The target is a BolA family transcriptional regulator from Betaproteobacteria, possibly just one domain of the full protein. The site on it combines a helical face, a neighbouring strand and the loop between them. The binder is a nanobody of 120 residues. Every structure and binding effect here comes from computation, and none has been measured.

The target sequence: MEIEVILRQRLVDCLNPTELSIVNESHLHAGHVGAAGGAQHFAIRIVSPQFAGIKRMAQHRLVYAAVADLIPHPIHALRIDAKTP

The starting nanobody: QVQLQESGGGLVQAGGSLRLSCAASGRTSSIFLMAWFRQTPGKEREFVAAIFTDDGETLYADSVKGRLTISRGNAKNTVSLQMNVLKPDDTAVYYCAALVFIDDIMSFYWGQGTQVTVSS

This is the structural model for those sequences.
Amino acid sequence: MEIEVILRQRLVDCLNPTELSIVNESHLHAGHVGAAGGAQHFAIRIVSPQFAGIKRMAQHRLVYAAVADLIPHPIHALRIDAKTP
Amino acid sequence: QVQLQESGGGLVQAGGSLRLSCAASGRTSSIFLMAWFRQTPGKEREFVAAIFTDDGETLYADSVKGRLTISRGNAKNTVSLQMNVLKPDDTAVYYCAALVFIDDIMSFYWGQGTQVTVSS
Repeated sequence: MEIEVILRQRLVDCLNPTELSIVNESHLHAGHVGAAGGAQHFAIRIVSPQFAGIKRMAQHRLVYAAVADLIPHPIHALRIDAKTP
Repeated sequence: QVQLQESGGGLVQAGGSLRLSCAASGRTSSIFLMAWFRQTPGKEREFVAAIFTDDGETLYADSVKGRLTISRGNAKNTVSLQMNVLKPDDTAVYYCAALVFIDDIMSFYWGQGTQVTVSS
């Protein structure tokens, strides 16, 4: 199963987003790409009602919690744009 | 942007104790959590423990629960790993890590590692 599919499933299951965009940015960074278990970089735009009423740090903590076992391997870096509906 | 320095590694007998320390410098206000990982030759780095910088909540790998304790140090931006009842299987290079959120990017910064050797 590709890491992007796993990432999407985790974010949907944990955060119930109304909007979710995931872009693989691994080609934009120096590093190892193309091998199973290689370092990968993703950009996430996520809109979730769970972000309402909490500070930006807490919103990022919710995103981290959903995908913690994927960082730092295989996901080396994660760009996060988290918003309320 | 964040530098990490570990200390406290060494040789210890099985059943013994050791305390590791890590100090962060640089853009430390961007640190989201501090953590310890460990690595044996030929294997991936293994998560050991983490502590969130905002409220001090801790997380532990199941393999170390009850024996290893992460805590904040007395100095700002310092964490410690208290290691009790050590086993030969705990022999590894222990890395301090900081999960940092800078310019909307979440990623780990790493120290150079400190060797812990547990003899039987």

Residues are numbered sequentially along each chain, not by an antibody scheme, and all changes are to the nanobody. At the outset, its CDR1 and CDR2 loops meet the target's helix around Met57, Arg61 and Tyr64. CDR3 runs along the target's strand from Ala77 to Ile80, while framework residues rest on the target's Pro72. Each variant is built on the current lead, the best design so far.

Suppose we change phenylalanine 52 to tyrosine, methionine 106 to leucine, serine 107 to alanine and phenylalanine 108 to tyrosine. Would that be an upgrade for binding? Yes, a predicted upgrade, and this variant becomes the current lead. In CDR2, Tyr52 still lies against the target's Arg61 and Tyr64. In CDR3, Leu106 keeps methionine's contacts with the target's Tyr64 and Ile80, along with a backbone hydrogen bond to Leu78, and Ala107 stays on the target's Ala77. Tyr108 still covers the target's Ile71 and Pro72, and adds a hydrogen bond to Tyr64. That bond may help, but the changes arrive together, so none can yet take the credit.

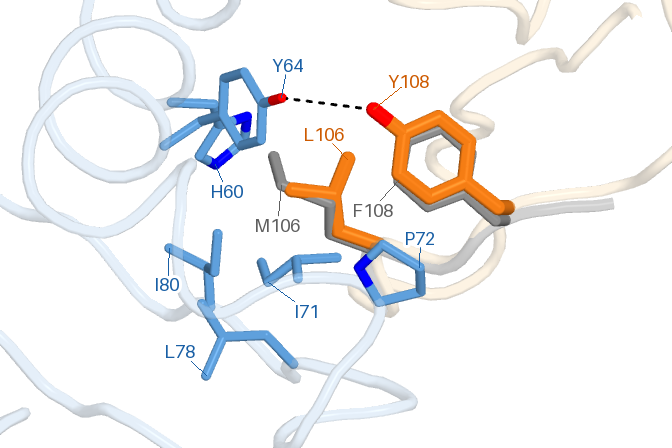
Methionine 106 to leucine and phenylalanine 108 to tyrosine near the target's Tyr64, Ile71, Pro72 and Ile80, with old side chains gray, new ones orange and target residues blue. Here and below, any dashes link polar atoms that lie close in one sampled model; the text follows the consensus of the predictions, so the two can differ.

Does changing aspartate 104 to isoleucine improve, impair or maintain binding? It likely impairs it severely. In the current lead, this CDR3 residue holds the target through a backbone hydrogen bond to Ile80. Isoleucine keeps that bond and adds contact with the target's Arg79, so the contacts don't explain the drop. Perhaps a branched, greasy side chain is awkward in this polar corner.

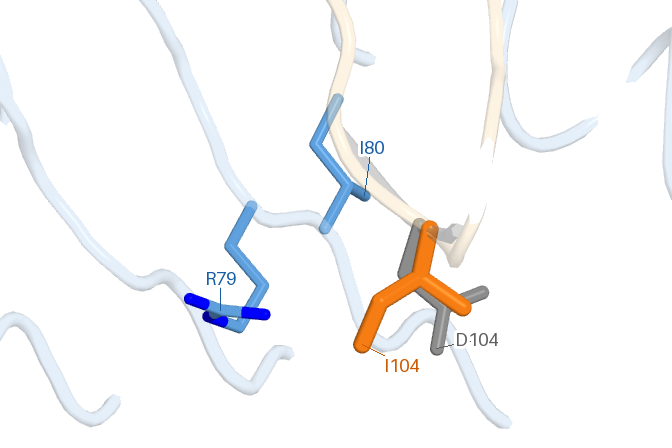
Aspartate 104 to isoleucine, beside the target's Arg79 and Ile80.

Were the binder to carry leucine 33 to phenylalanine, tyrosine 52 to phenylalanine, leucine 99 to isoleucine and leucine 106 to methionine, how would it fare? Likely far worse than the current lead, with no dependable model of the complex. All these positions touch the target's Tyr64 in the lead. The changes at 52 and 106 merely restore starting residues, so reshaping 33 and 99 may be the trouble, though this variant cannot separate them.

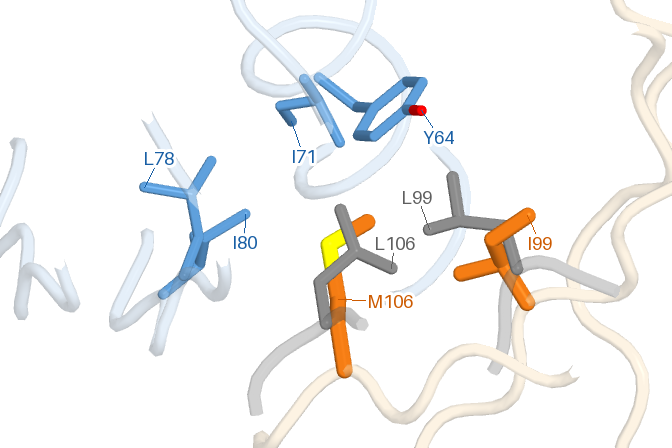
Leucine 106 to methionine and leucine 99 to isoleucine, with the target's Tyr64, Ile71, Leu78 and Ile80.

Would leucine 106 to arginine tighten or loosen the grip on the target? Loosen it drastically, the prediction says, and the variant finds no convincing way to dock. Leu106 sits against the target's Tyr64 and Ile80. Arginine would probably push a charge into that hydrophobic spot, giving up water with no acidic partner in return.

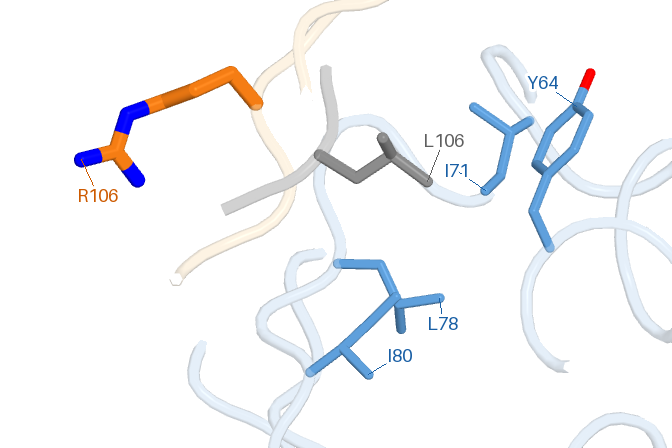
Leucine 106 to arginine, laid onto the earlier design's pose among the target's Tyr64, Ile71, Leu78 and Ile80.

Is it true that phenylalanine 32 to asparagine, leucine 33 to threonine, aspartate 55 to isoleucine and aspartate 104 to glutamate together strengthen binding? False: predicted binding gets much weaker, and the binder's placement becomes uncertain. The CDR1 changes put small polar groups where hydrophobic ones covered the target's helix, including Tyr64. Ile55 cannot make aspartate's salt bridge to the target's Arg61, and Glu104 lengthens the acid beside the target's strand. Any of these could contribute.

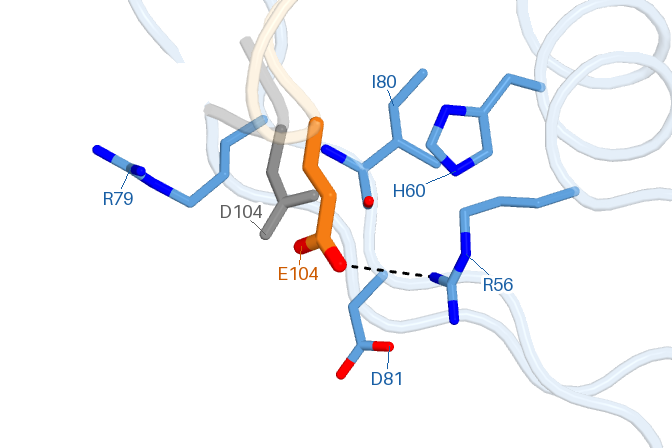
Aspartate 104 to glutamate, near the target's Arg56, His60, Arg79 and Ile80.

How does tyrosine 52 to phenylalanine, on its own, compare with the current lead? It probably underperforms. Both rings lie against the target's Arg61 and Tyr64, so the contacts offer no explanation. Still, this reversal isolates one of the first variant's changes and suggests that the hydroxyl is useful, perhaps because it suits the polar surroundings of an arginine.

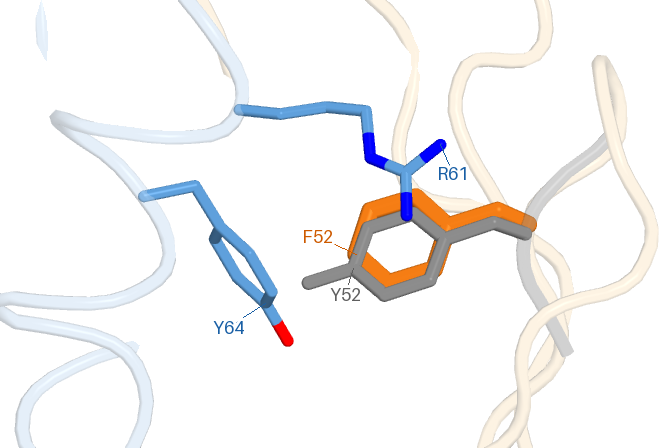
Tyrosine 52 to phenylalanine, next to the target's Arg61 and Tyr64.

Say we swap phenylalanine 32 to leucine. Is that an upgrade? Yes, by prediction, and Leu32 joins the current lead. In CDR1, the phenylalanine touches the target's Met57, His60, Arg61 and Tyr64. Leucine lets go of His60 and keeps the rest. A smaller hydrophobic group may simply settle more comfortably against the helix.

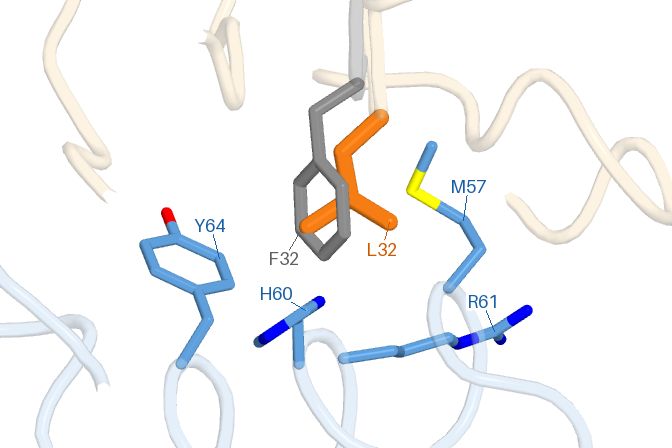
Phenylalanine 32 to leucine, against the target's Met57, His60, Arg61 and Tyr64.

Will aspartate 104 to glycine improve, impair or maintain binding? It likely maintains it, so the current lead keeps its aspartate. The backbone hydrogen bond to the target's Ile80 survives without any side chain. This suggests that the earlier isoleucine suffers from what it adds more than from the missing acid.

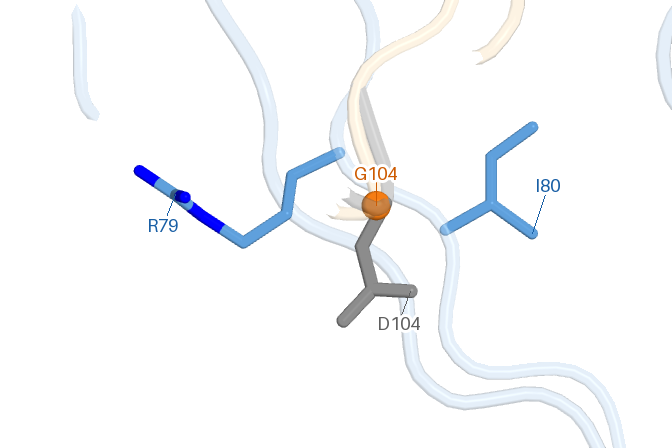
Aspartate 104 to glycine, alongside the target's Arg79 and Ile80.

With tyrosine 108 changed to leucine, how would the binder fare? Likely worse than the current lead. Leucine still reaches the target's Ile71 and Pro72, but cannot hydrogen bond to Tyr64, and the binder's neighbouring Ala107 loses touch with the target's Ala77. Hydrophobic contact alone seems insufficient here.

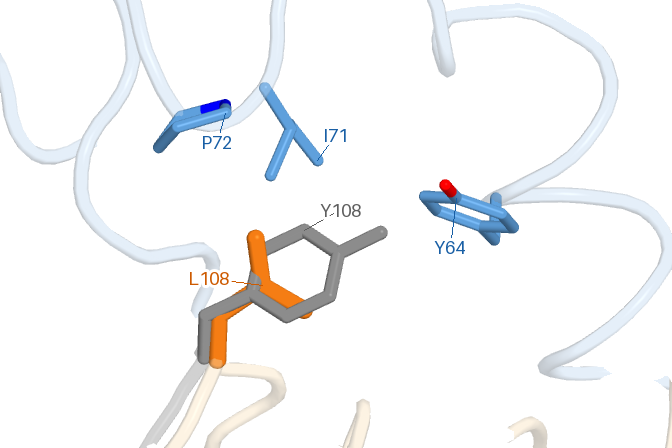
Tyrosine 108 to leucine, with the target's Tyr64, Ile71 and Pro72.

Would phenylalanine 101 to valine tighten or loosen the grip? Tighten it, according to the prediction, making this the current lead. The CDR3 phenylalanine touches the target's His60 and Ile80, whereas valine touches Met57 and His60. Nearby, the binder's Asp104 gains a hydrogen bond to the target's His60, although its Leu32 slips off the target's Tyr64. Removing the ring may give the loop room to seat itself better.

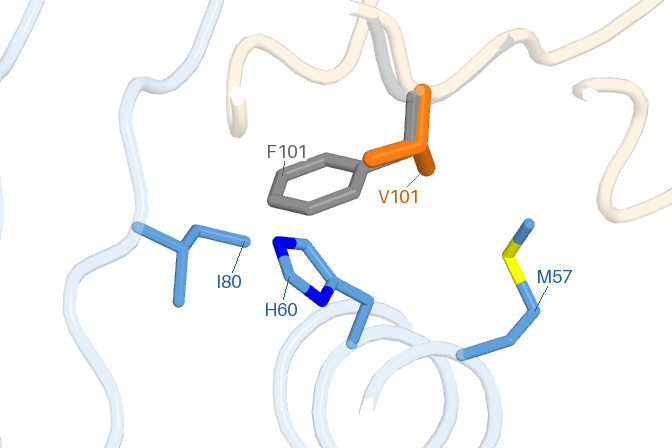
Phenylalanine 101 to valine, near the target's Met57, His60 and Ile80.

True or false: aspartate 55 to tryptophan, leucine 99 to threonine, aspartate 104 to leucine and leucine 106 to phenylalanine combine to strengthen binding? False. Computed binding is far weaker, and no trustworthy complex emerges. The variant removes acids that, in the current lead, pair with the target's Arg61 and Arg56. It also makes position 99 more polar beside the target's Tyr64, and puts a ring where Leu106 fits among the target's Tyr64, Ile71 and Ile80. The blame cannot be divided.

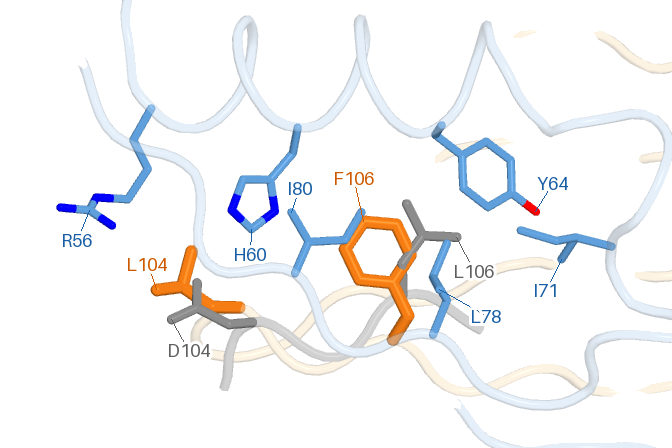
Leucine 106 to phenylalanine and aspartate 104 to leucine, with the target's Arg56, His60, Tyr64, Ile71 and Ile80.

How does tyrosine 108 to isoleucine measure up? It probably underperforms the current lead. Isoleucine keeps the target's Pro72 but loses both Ile71 and the hydrogen bond to Tyr64. The binder's Ala107 again leaves the target's Ala77, and its Leu32 regaining the target's Tyr64 does not compensate. As with leucine, an aliphatic side chain apparently cannot bridge the target's loop and helix as tyrosine does.

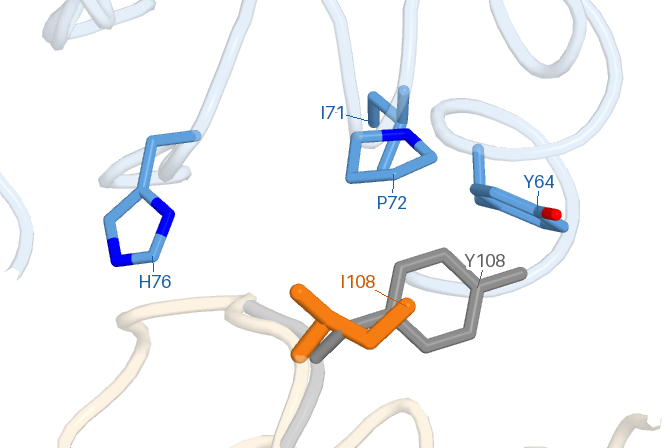
Tyrosine 108 to isoleucine, near the target's Tyr64, Ile71, Pro72 and His76.

Suppose we change tyrosine 52 to methionine. Would that be an upgrade? No, a predicted downgrade. Methionine still touches the target's Arg61, while elsewhere the binder's Asp104 loses its hydrogen bond to the target's His60. Since phenylalanine also falls short, the position seems to prefer a ring that carries a hydroxyl.

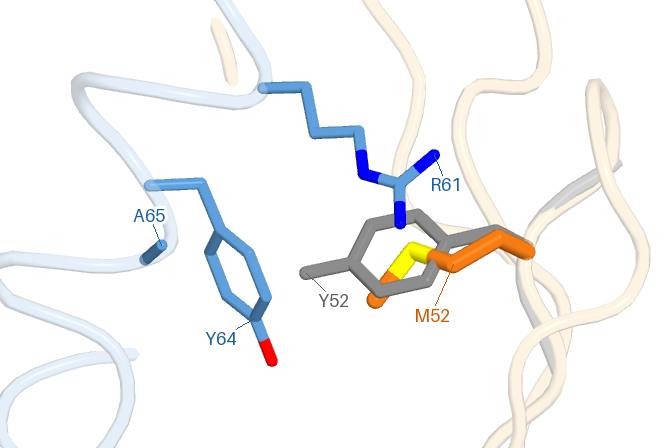
Tyrosine 52 to methionine, beside the target's Arg61, Tyr64 and Ala65.

With Leu32 and Val101 now in place, does aspartate 104 to isoleucine improve, impair or maintain binding? It likely impairs it. Here the aspartate makes a salt bridge to the target's Arg56 and a hydrogen bond to His60. Isoleucine keeps the backbone bond to the target's Ile80 and leans on Arg79 and Ile80, but gives up those polar links. That plausibly adds to the cost of a side chain already disfavored here.

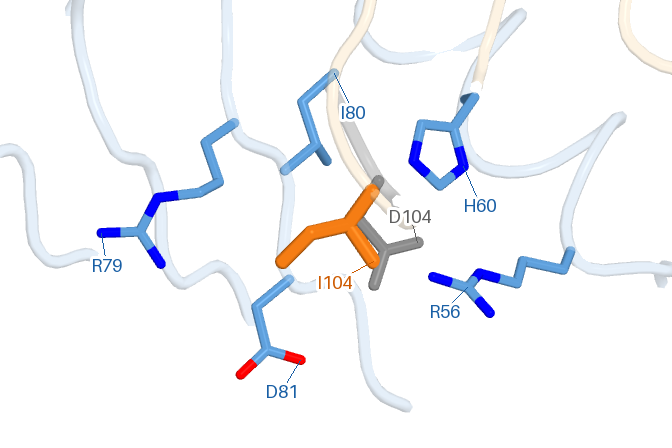
Aspartate 104 to isoleucine, among the target's Arg56, His60, Arg79 and Ile80.

Were the binder to carry serine 29 to leucine, leucine 32 to glutamine, tyrosine 52 to glutamine and valine 101 to tryptophan, how would it do? Likely far worse than the current lead, and its docking cannot be modelled with confidence. Ser29 only grazes the target's Met57. The glutamines replace side chains that lie against the target's Arg61, and tryptophan brings bulk back beside the target's Met57 and His60. Crowding and lost hydrophobic contact are both plausible causes.

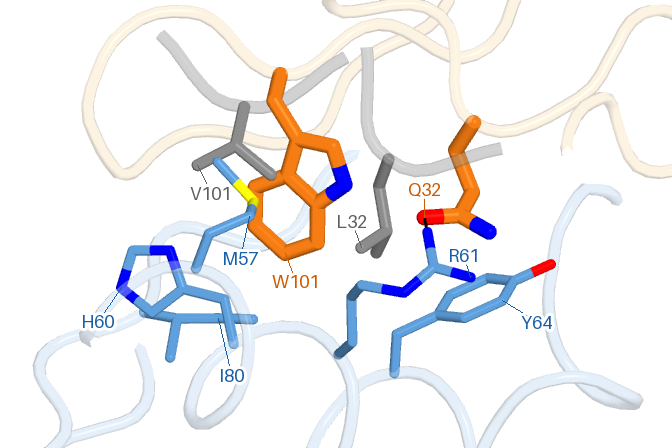
Valine 101 to tryptophan and leucine 32 to glutamine, with the target's Met57, His60, Arg61 and Tyr64.

Would tyrosine 52 to serine, aspartate 54 to arginine, leucine 99 to asparagine and aspartate 104 to asparagine tighten or loosen the grip? They are expected to loosen it greatly, leaving no reliable bound arrangement. Arg54 puts a positive charge where aspartate paired with the target's Arg61, and Ser52 removes the ring beside that arginine. Asn99 takes hydrophobic cover from the target's Tyr64, while Asn104 lacks the charge that attracts the target's Arg56. Their separate effects are unknown.

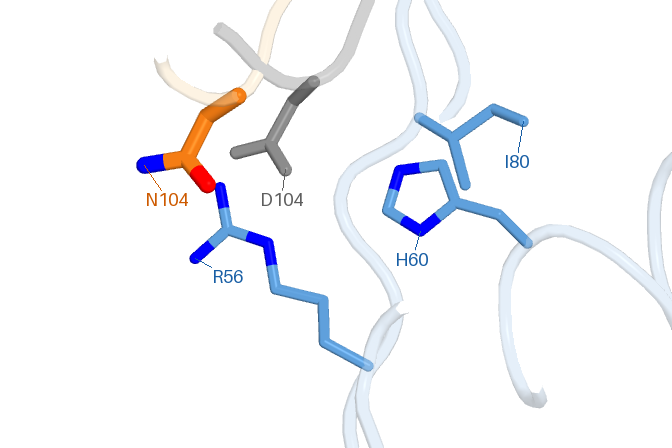
Aspartate 104 to asparagine, laid onto the earlier design's pose near the target's Arg56, His60 and Ile80.

Is it true that leucine 106 to alanine strengthens binding? False: it is predicted to get much weaker. The backbone hydrogen bond to the target's Leu78 remains, but contact with Tyr64, Ile71 and Ile80 disappears. Alanine probably leaves a hollow there. Together with the arginine result, this points to a position that needs both size and hydrophobicity.

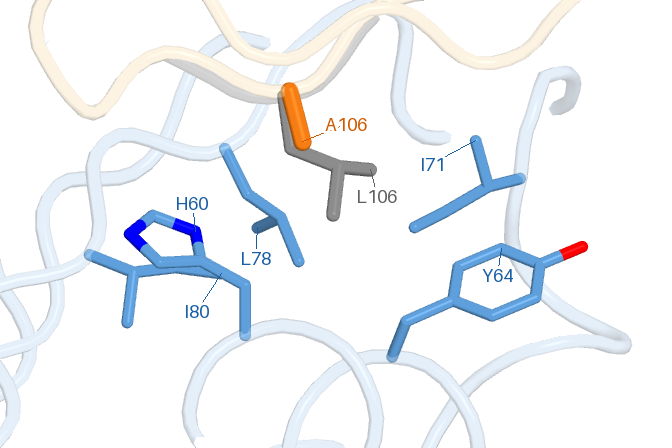
Leucine 106 to alanine, with the target's Tyr64, Ile71, Leu78 and Ile80.

The best design overall is the lead that emerges from phenylalanine 101 to valine. It carries Leu32, Tyr52, Val101, Leu106, Ala107 and Tyr108, and is predicted to bind far better than the starting nanobody, with a confidently modelled interface.

Its sequence: QVQLQESGGGLVQAGGSLRLSCAASGRTSSILLMAWFRQTPGKEREFVAAIYTDDGETLYADSVKGRLTISRGNAKNTVSLQMNVLKPDDTAVYYCAALVVIDDILAYYWGQGTQVTVSS

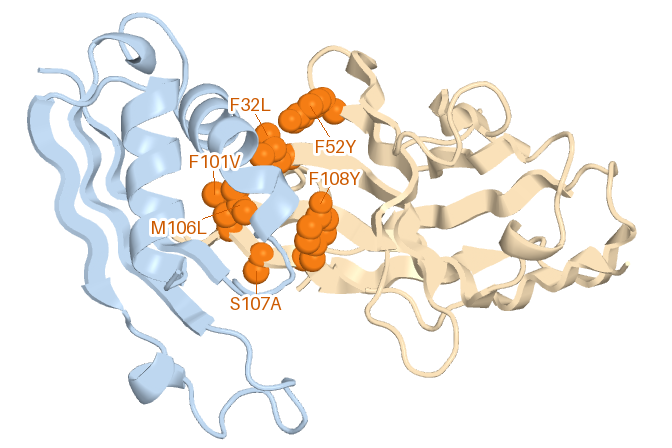
The whole final complex, with the target pale blue, the binder pale orange and side chains that differ from the start as orange spheres.

So what does this target want? The predictions favor a CDR3 that hydrogen bonds through its backbone to the target's Leu78 and Ile80, with a leucine-sized hydrophobic side chain at 106 filling the space among the target's Tyr64, Ile71 and Ile80. They favor tyrosine at 108, linking the target's loop to Tyr64, and tyrosine at 52, against the target's Arg61. At 32 and 101, facing the target's Met57, compact hydrophobic side chains do better than phenylalanine.

The best design also keeps Leu33 and Leu99 on the target's Tyr64, and Asp54, Asp55 and Glu57 around the target's Arg61, though none of these is tested alone. Aspartate suits 104, near the target's Arg56 and His60, even if glycine matches it in an earlier lead. The predictions argue against isoleucine at 104, a charged or tiny residue at 106, and aliphatic replacements for either tyrosine. On this surface, they reward a side chain that fits over one that merely touches more.